Interviewer: What is the target, and where does the binder sit on it?

Designer: It is a bacterial SnoaL-like domain-containing protein. The binder, a 115-residue nanobody, is modelled against a site formed by helices, strands and loops, where aromatic side chains lie alongside charged ones.

Interviewer: The target sequence is: MSKLIIQKFITAANSYDTQTVLDLFATDAVIDDVSVGENFEGLAGIKKYITTFFFGYHTKTELLSLEHTETGKILAKVDFTGDFGHETGGLEFRFNEAGLITIINAFLD

The starting nanobody is: QLQLVESGGGLVQAGGSMRLSCAASRNIAVYVMGWHRQAPGKQRELVAKIFGDSTNYADSVKGRFTISRDNTKNTVYLQMNSLKVEDTAVYYCAAKTPFVRSDYWGQGTQVTVSS

How should I read the comparisons?

Designer: All structures and binding outcomes here are computed predictions, not measurements. Each variant is made from the current lead, the best design so far, and judged against it. Numbering runs sequentially along each chain and follows no antibody scheme.

Interviewer: Is K49N, in the binder's CDR2 loop, a favourable change for binding?

Designer: No, it is predicted to be strongly unfavourable. Binder Lys49 forms a salt bridge with target Glu38, and with asparagine there the nanobody has no reliable placement. A shorter, neutral side chain presumably cannot replace that charge pairing. The starting design stays the current lead.

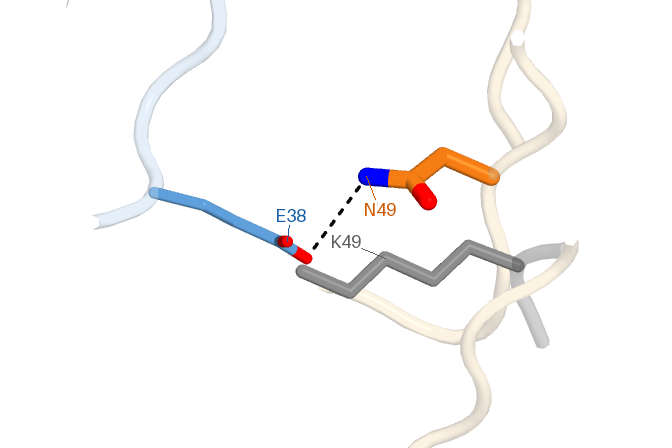
K49N beside target Glu38, with the old side chain in gray, the new one in orange and the target in blue. Each close-up shows one of several predicted models, with close polar atoms joined by dashes; the discussion ignores those that don't recur across predictions.

Interviewer: Is the R101K variant, in CDR3, an upgrade or a downgrade?

Designer: A predicted upgrade, and it becomes the current lead. Like the arginine, lysine rests against target Leu108 and hydrogen-bonds to the backbone of target Asp109, but it gives up the salt bridge to target Glu87. Elsewhere, binder Val32 gains packing against target Val36. The contacts don't make clear why this trade helps.

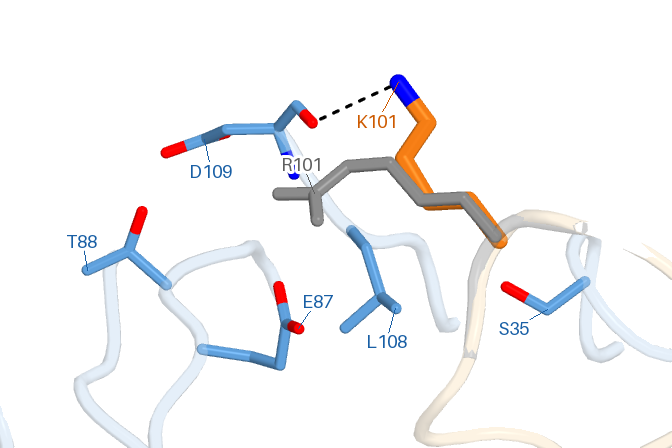
R101K with target Ser35, Glu87, Thr88, Leu108 and Asp109.

Interviewer: Suppose Y31W is introduced into CDR1. What happens to binding?

Designer: It is expected to weaken. Binder Tyr31 only grazes target Phe53 and Tyr57, and tryptophan grazes just the latter. Target Tyr57 also loses its backbone hydrogen bond with binder Val30 and its packing with binder Thr97, so the larger ring may be unsettling its neighbours.

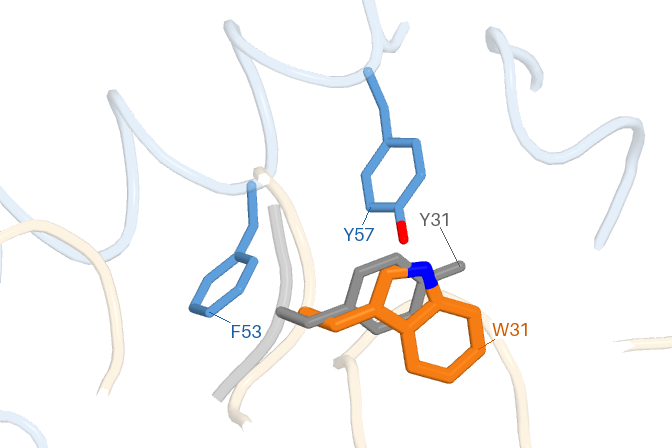
Y31W near target Phe53 and Tyr57.

Interviewer: Next door in CDR1, is V30N favourable?

Designer: No, the prediction is unfavourable. Binder Val30 lies against Gly56 and Tyr57 in a target helix. Asparagine keeps the packing and backbone hydrogen bond with target Tyr57 but loses Gly56, and binder Thr97 again stops packing against that tyrosine. A polar amide probably suits this surface less well than valine's methyl groups.

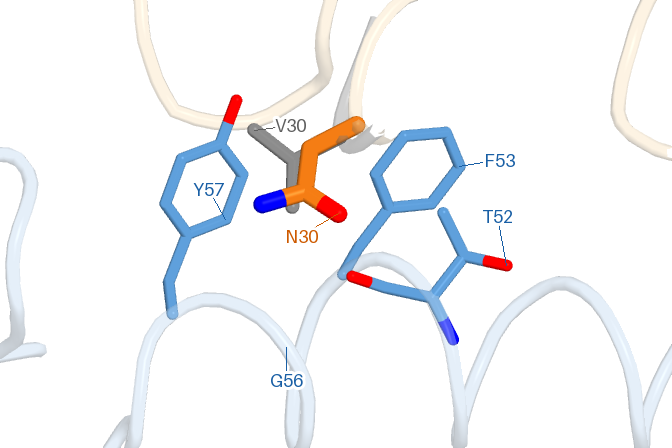
V30N with target Thr52, Phe53, Gly56 and Tyr57.

Interviewer: Does D103N, in CDR3, count as an upgrade or a downgrade?

Designer: A large predicted downgrade. Binder Asp103 only brushes target Ser35, yet its neutral counterpart leaves no dependable binding pose. So faint a contact doesn't explain the result. The charge might help organise the binder's own loop, but that is conjecture.

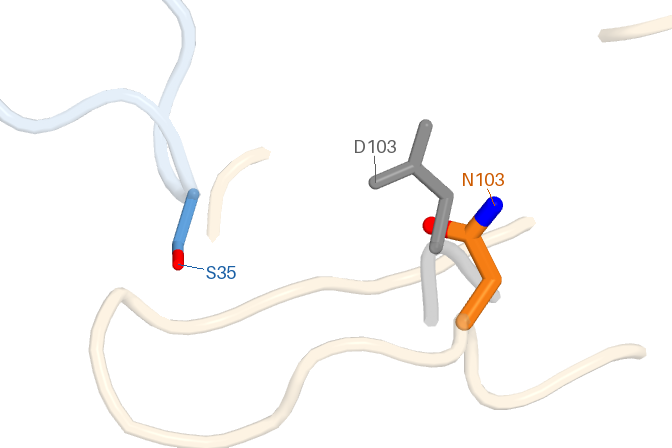
D103N beside target Ser35.

Interviewer: What happens if the binder carries V30R?

Designer: Predicted binding weakens. Arginine keeps valine's contacts with target Gly56 and Tyr57 and adds a hydrogen bond to the Gly56 backbone, so lost contacts are not the explanation. Holding a long, charged side chain in place may cost more than the new bond returns.

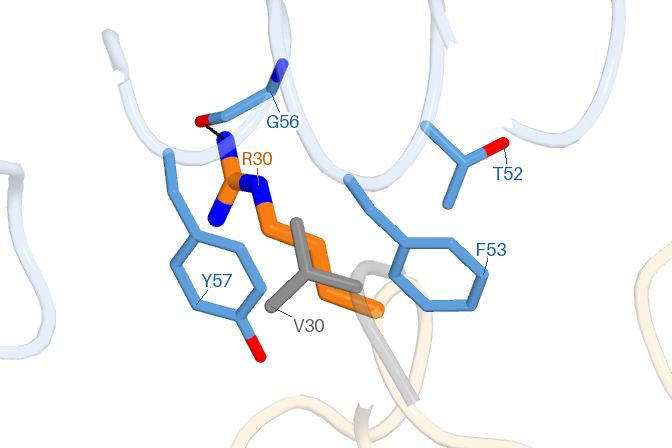
V30R with target Thr52, Phe53, Gly56 and Tyr57.

Interviewer: Are V30N and F99L favourable together?

Designer: No, they are computed to be very unfavourable, and the complex becomes uncertain. In the current lead, CDR3's Phe99 nestles among target Phe53, Phe54, Tyr57, Thr59, Phe80 and Phe84. Leucine is hydrophobic too, but lacks a broad, flat ring to fill that aromatic pocket. V30N alone does less harm, which suggests F99L adds to the damage, though it is not seen by itself.

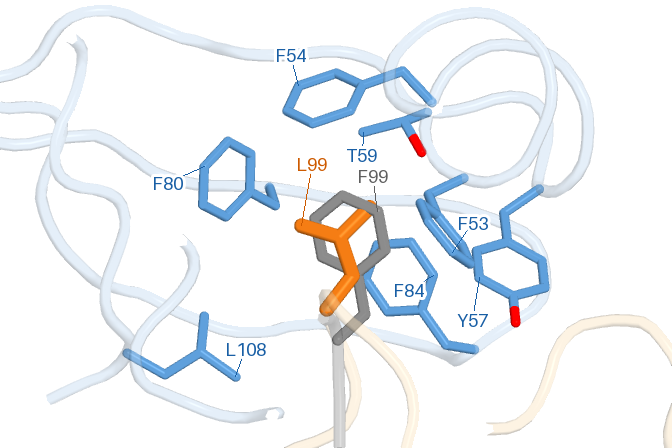
F99L among target Phe53, Phe54, Tyr57, Thr59, Phe80, Phe84 and Leu108.

Interviewer: Is Y31L combined with F51D an upgrade or a downgrade?

Designer: A steep downgrade in the prediction, with no trustworthy pose. Binder Phe51, in CDR2, sits against target Phe40, Lys48, Thr52 and Phe53. Aspartate would bring a small, charged group to a patch that a nonpolar ring covers, while Y31L removes the ring near target Phe53 and Tyr57. Either change, or both, could be responsible.

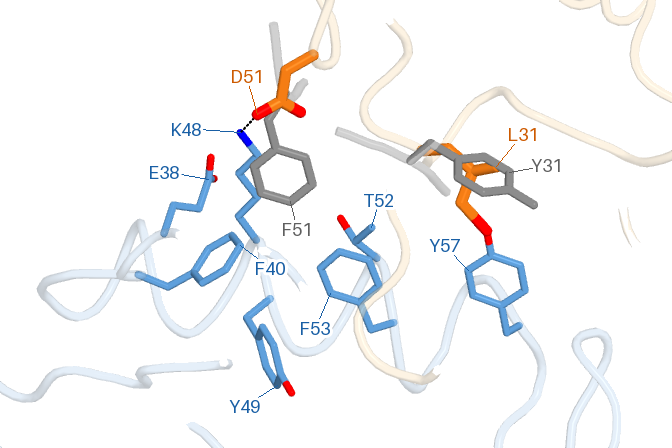
F51D and Y31L with target residues including Phe40, Lys48, Thr52, Phe53 and Tyr57.

Interviewer: Suppose V32G and P98Y go in together. How does binding respond?

Designer: It is expected to weaken sharply, and no clear docking emerges. CDR3's Pro98 fits against target Asp33, Val36, Tyr49 and Phe53, with a backbone hydrogen bond to target Ser35, while CDR1's Val32 meets target Val36. Tyrosine may crowd that space and relax a turn that proline holds, and glycine removes the valine side chain altogether. Their effects can't be separated.

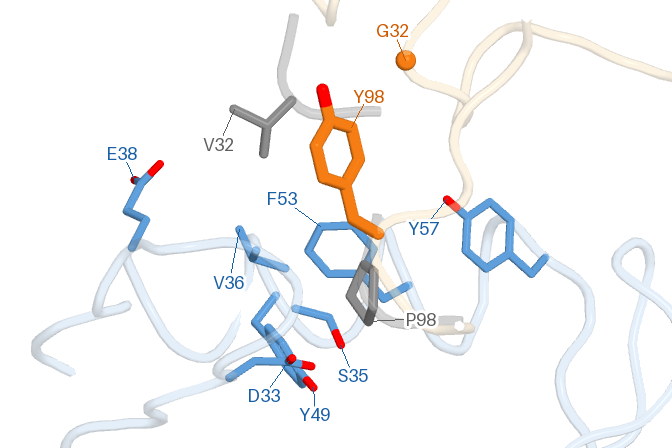
P98Y and V32G with target residues including Asp33, Ser35, Val36, Tyr49 and Phe53.

Interviewer: Could you say whether K101D is favourable?

Designer: It is unfavourable, as modelled. Binder Lys101 reaches target Leu108 and the Asp109 backbone, whereas aspartate finds no consistent partner and the nanobody adopts a different pose. With target Glu87 and Asp109 in this region, a long, positive side chain plausibly fits better than a short, negative one.

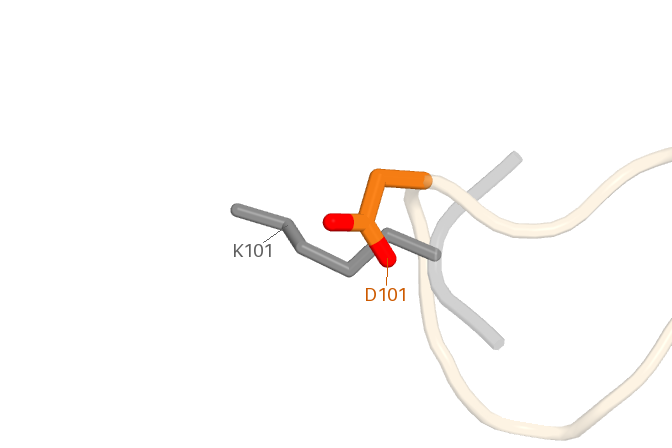
K101D, with the old binder laid onto the new pose and no target residue close enough to draw.

Interviewer: And F51Y, upgrade or downgrade?

Designer: A predicted downgrade. Tyrosine keeps phenylalanine's partners, adds packing with target Val36 and Glu38, and hydrogen-bonds to that glutamate. But the pose shifts: binder Val30 leaves target Gly56 and Tyr57 for target Asp83 and Phe84, and binder Val32 picks up target Phe53. Accommodating the hydroxyl seems to draw CDR1 away from a better position.

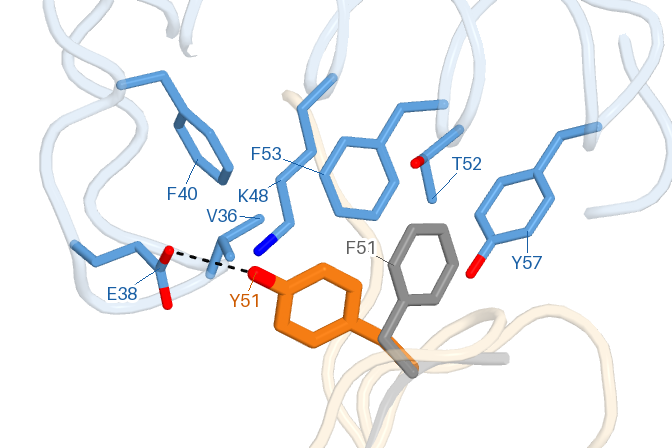
F51Y, with the old binder laid onto the new pose, near target residues including Val36, Glu38, Phe40 and Phe53.

Interviewer: If T97I is introduced into CDR3, what happens?

Designer: Modelled binding falls steeply, and the nanobody can't be placed with confidence. Binder Thr97 both presses against target Tyr57 and hydrogen-bonds to it. Isoleucine is similarly branched but bulkier and has no hydroxyl, so the missing polar group or the added size may be to blame.

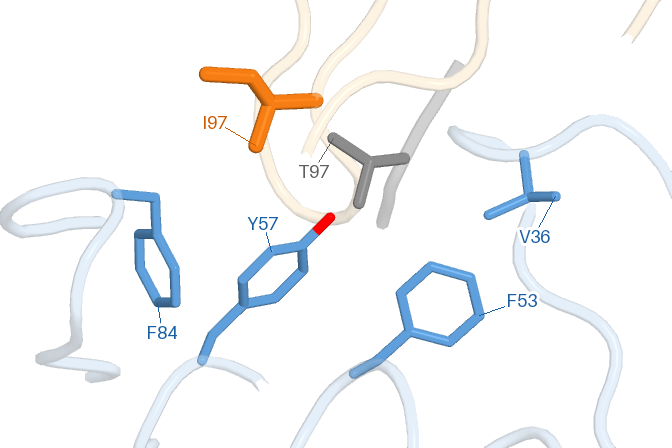
T97I with target Val36, Phe53, Tyr57 and Phe84.

Interviewer: Is V30H a favourable change?

Designer: No, it is predicted to be unfavourable. Histidine retains valine's packing with target Gly56 and Tyr57 and the backbone hydrogen bond, so the contacts offer no explanation. Taken with asparagine and arginine, it suggests a preference for something compact and nonpolar.

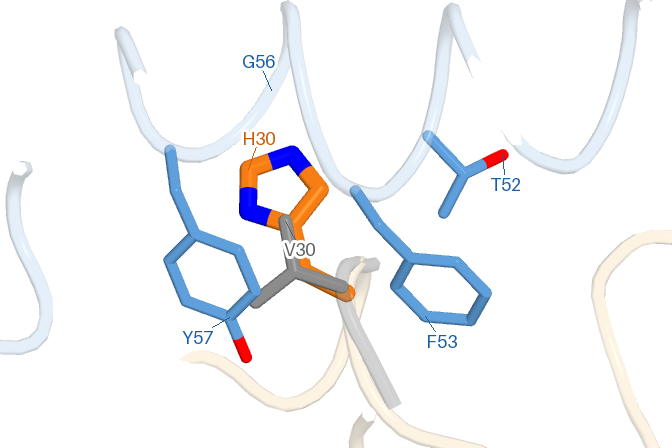
V30H with target Thr52, Phe53, Gly56 and Tyr57.

Interviewer: Is the CDR1 pair R26Y and Y31I an upgrade or a downgrade?

Designer: A major computed downgrade, leaving the binding geometry unresolved. Beforehand, binder Arg26 just skims target Asp83, and binder Tyr31 skims target Phe53 and Tyr57. Such light contacts don't account for the loss. The loop's shape may be affected, but neither change can be singled out.

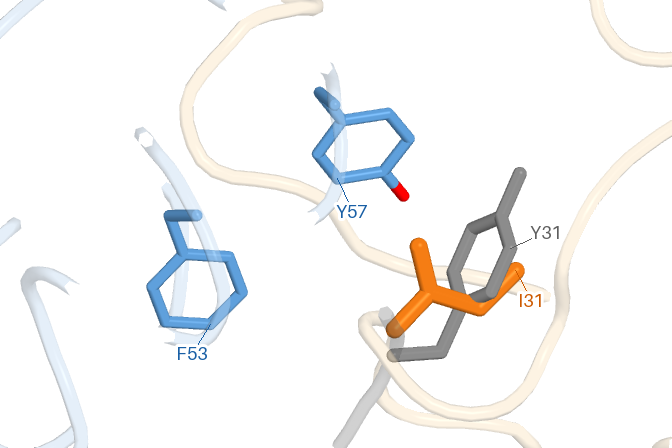
Y31I near target Phe53 and Tyr57.

Interviewer: Suppose CDR2 takes both F51M and G52D. What happens to binding?

Designer: It is expected to improve, and both changes join R101K in the current lead. Flexible, nonpolar methionine covers target Phe40, Lys48, Thr52 and Phe53, just as phenylalanine does. Binder Asp52 lightly touches target Thr52, where glycine has no stable contact.

The new salt bridge to target Lys48 comes from the neighbouring binder Asp53. Meanwhile, binder Val30 loses its backbone hydrogen bond to target Tyr57, and binder Val32 eases off target Val36. A small rearrangement of CDR2 may favour the charge pair, but the credit belongs to the two changes jointly.

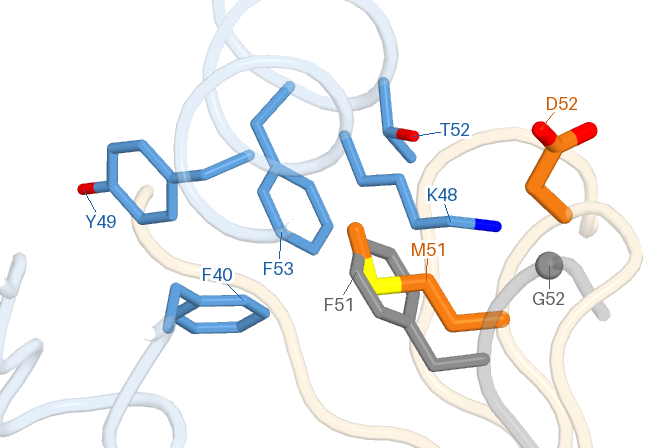
F51M and G52D with target Phe40, Lys48, Tyr49, Thr52 and Phe53.

Interviewer: On that background, is V30W favourable?

Designer: No, the prediction is highly unfavourable. Valine still lies against target Gly56 and Tyr57, whereas tryptophan yields no convincing complex. Its double ring is probably too large for this spot, in keeping with the other replacements for valine here.

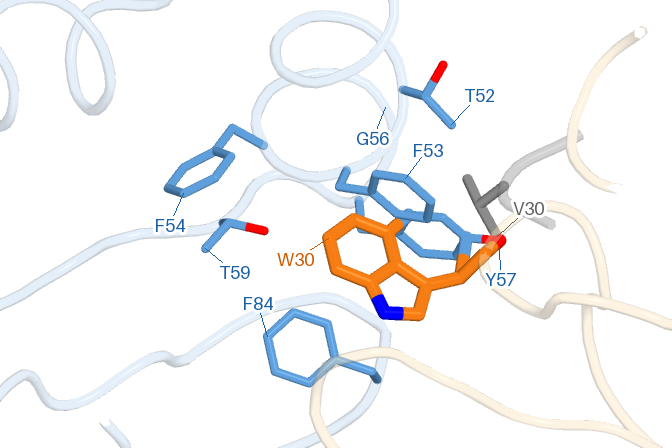
V30W with target residues including Phe53, Gly56, Tyr57 and Phe84.

Interviewer: Is Y31A an upgrade or a downgrade?

Designer: A severe predicted downgrade, with no settled pose. Binder Tyr31 has only glancing contact with target Phe53 and Tyr57, which is too little to explain this. Since tryptophan costs less than alanine, albeit in an earlier lead, an aromatic ring here may support the binding loops.

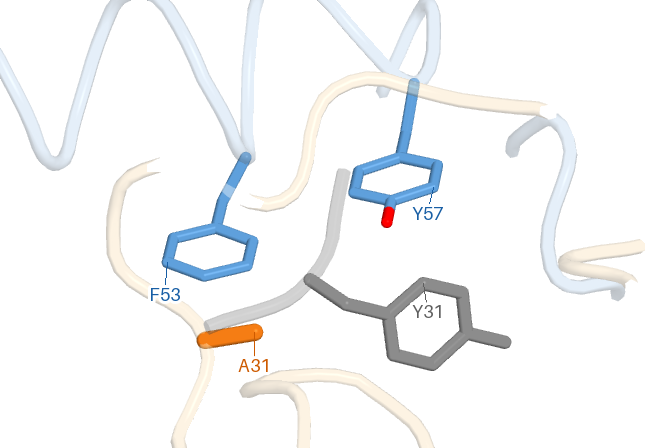
Y31A near target Phe53 and Tyr57.

Interviewer: What happens to binding if V32I is introduced?

Designer: It is predicted to improve, and this variant becomes the current lead. Binder Val32 by now scarcely reaches target Val36, Glu38 and Phe53. Isoleucine, one carbon larger, packs against Val36 and Phe53, apparently filling a small hydrophobic gap. Binder Lys96 also gains a hydrogen bond to the backbone of target Val36 and a salt bridge with target Glu38.

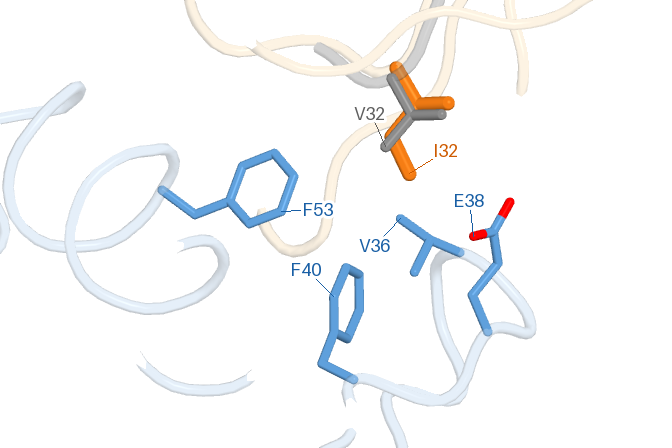
V32I with target Val36, Glu38, Phe40 and Phe53.

Interviewer: Which design is best overall?

Designer: The one carrying V32I, F51M, G52D and R101K. Its predicted binding is far better than the starting design's, and its interface is modelled with moderate confidence.

Its sequence is: QLQLVESGGGLVQAGGSMRLSCAASRNIAVYIMGWHRQAPGKQRELVAKIMDDSTNYADSVKGRFTISRDNTKNTVYLQMNSLKVEDTAVYYCAAKTPFVKSDYWGQGTQVTVSS

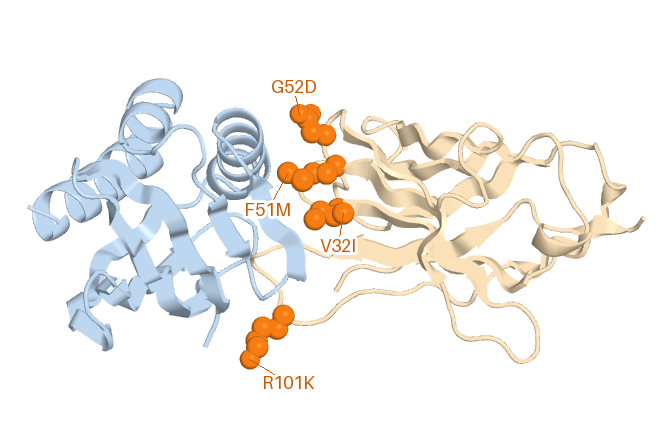
The whole final complex, with the target in pale blue, the binder in pale orange and the side chains that differ from the start as orange spheres.

Interviewer: What does this target want from a binder?

Designer: The predictions favour a closely fitted hydrophobic centre. In CDR3, that means Phe99 in the target's aromatic pocket, Pro98 against target Val36, Tyr49 and Phe53, and small, polar Thr97 bonding to target Tyr57. Around them, they favour compact Val30, the slightly longer Ile32, and nonpolar Met51 accompanied by Asp52, all on the binder.

They also favour complementary charges around that centre: binder Lys49 and Lys96 facing target Glu38, binder Asp53 facing target Lys48 with a hydrogen bond from binder Ser54, and binder Lys101 beside target Leu108 and Asp109.

On the binder, they argue against larger or polar residues at position 30, tyrosine at 51, isoleucine at 97, a negative charge at 101 and neutralising Lys49. They also favour keeping binder Tyr31 and Asp103, which hardly meet the target yet are costly to replace.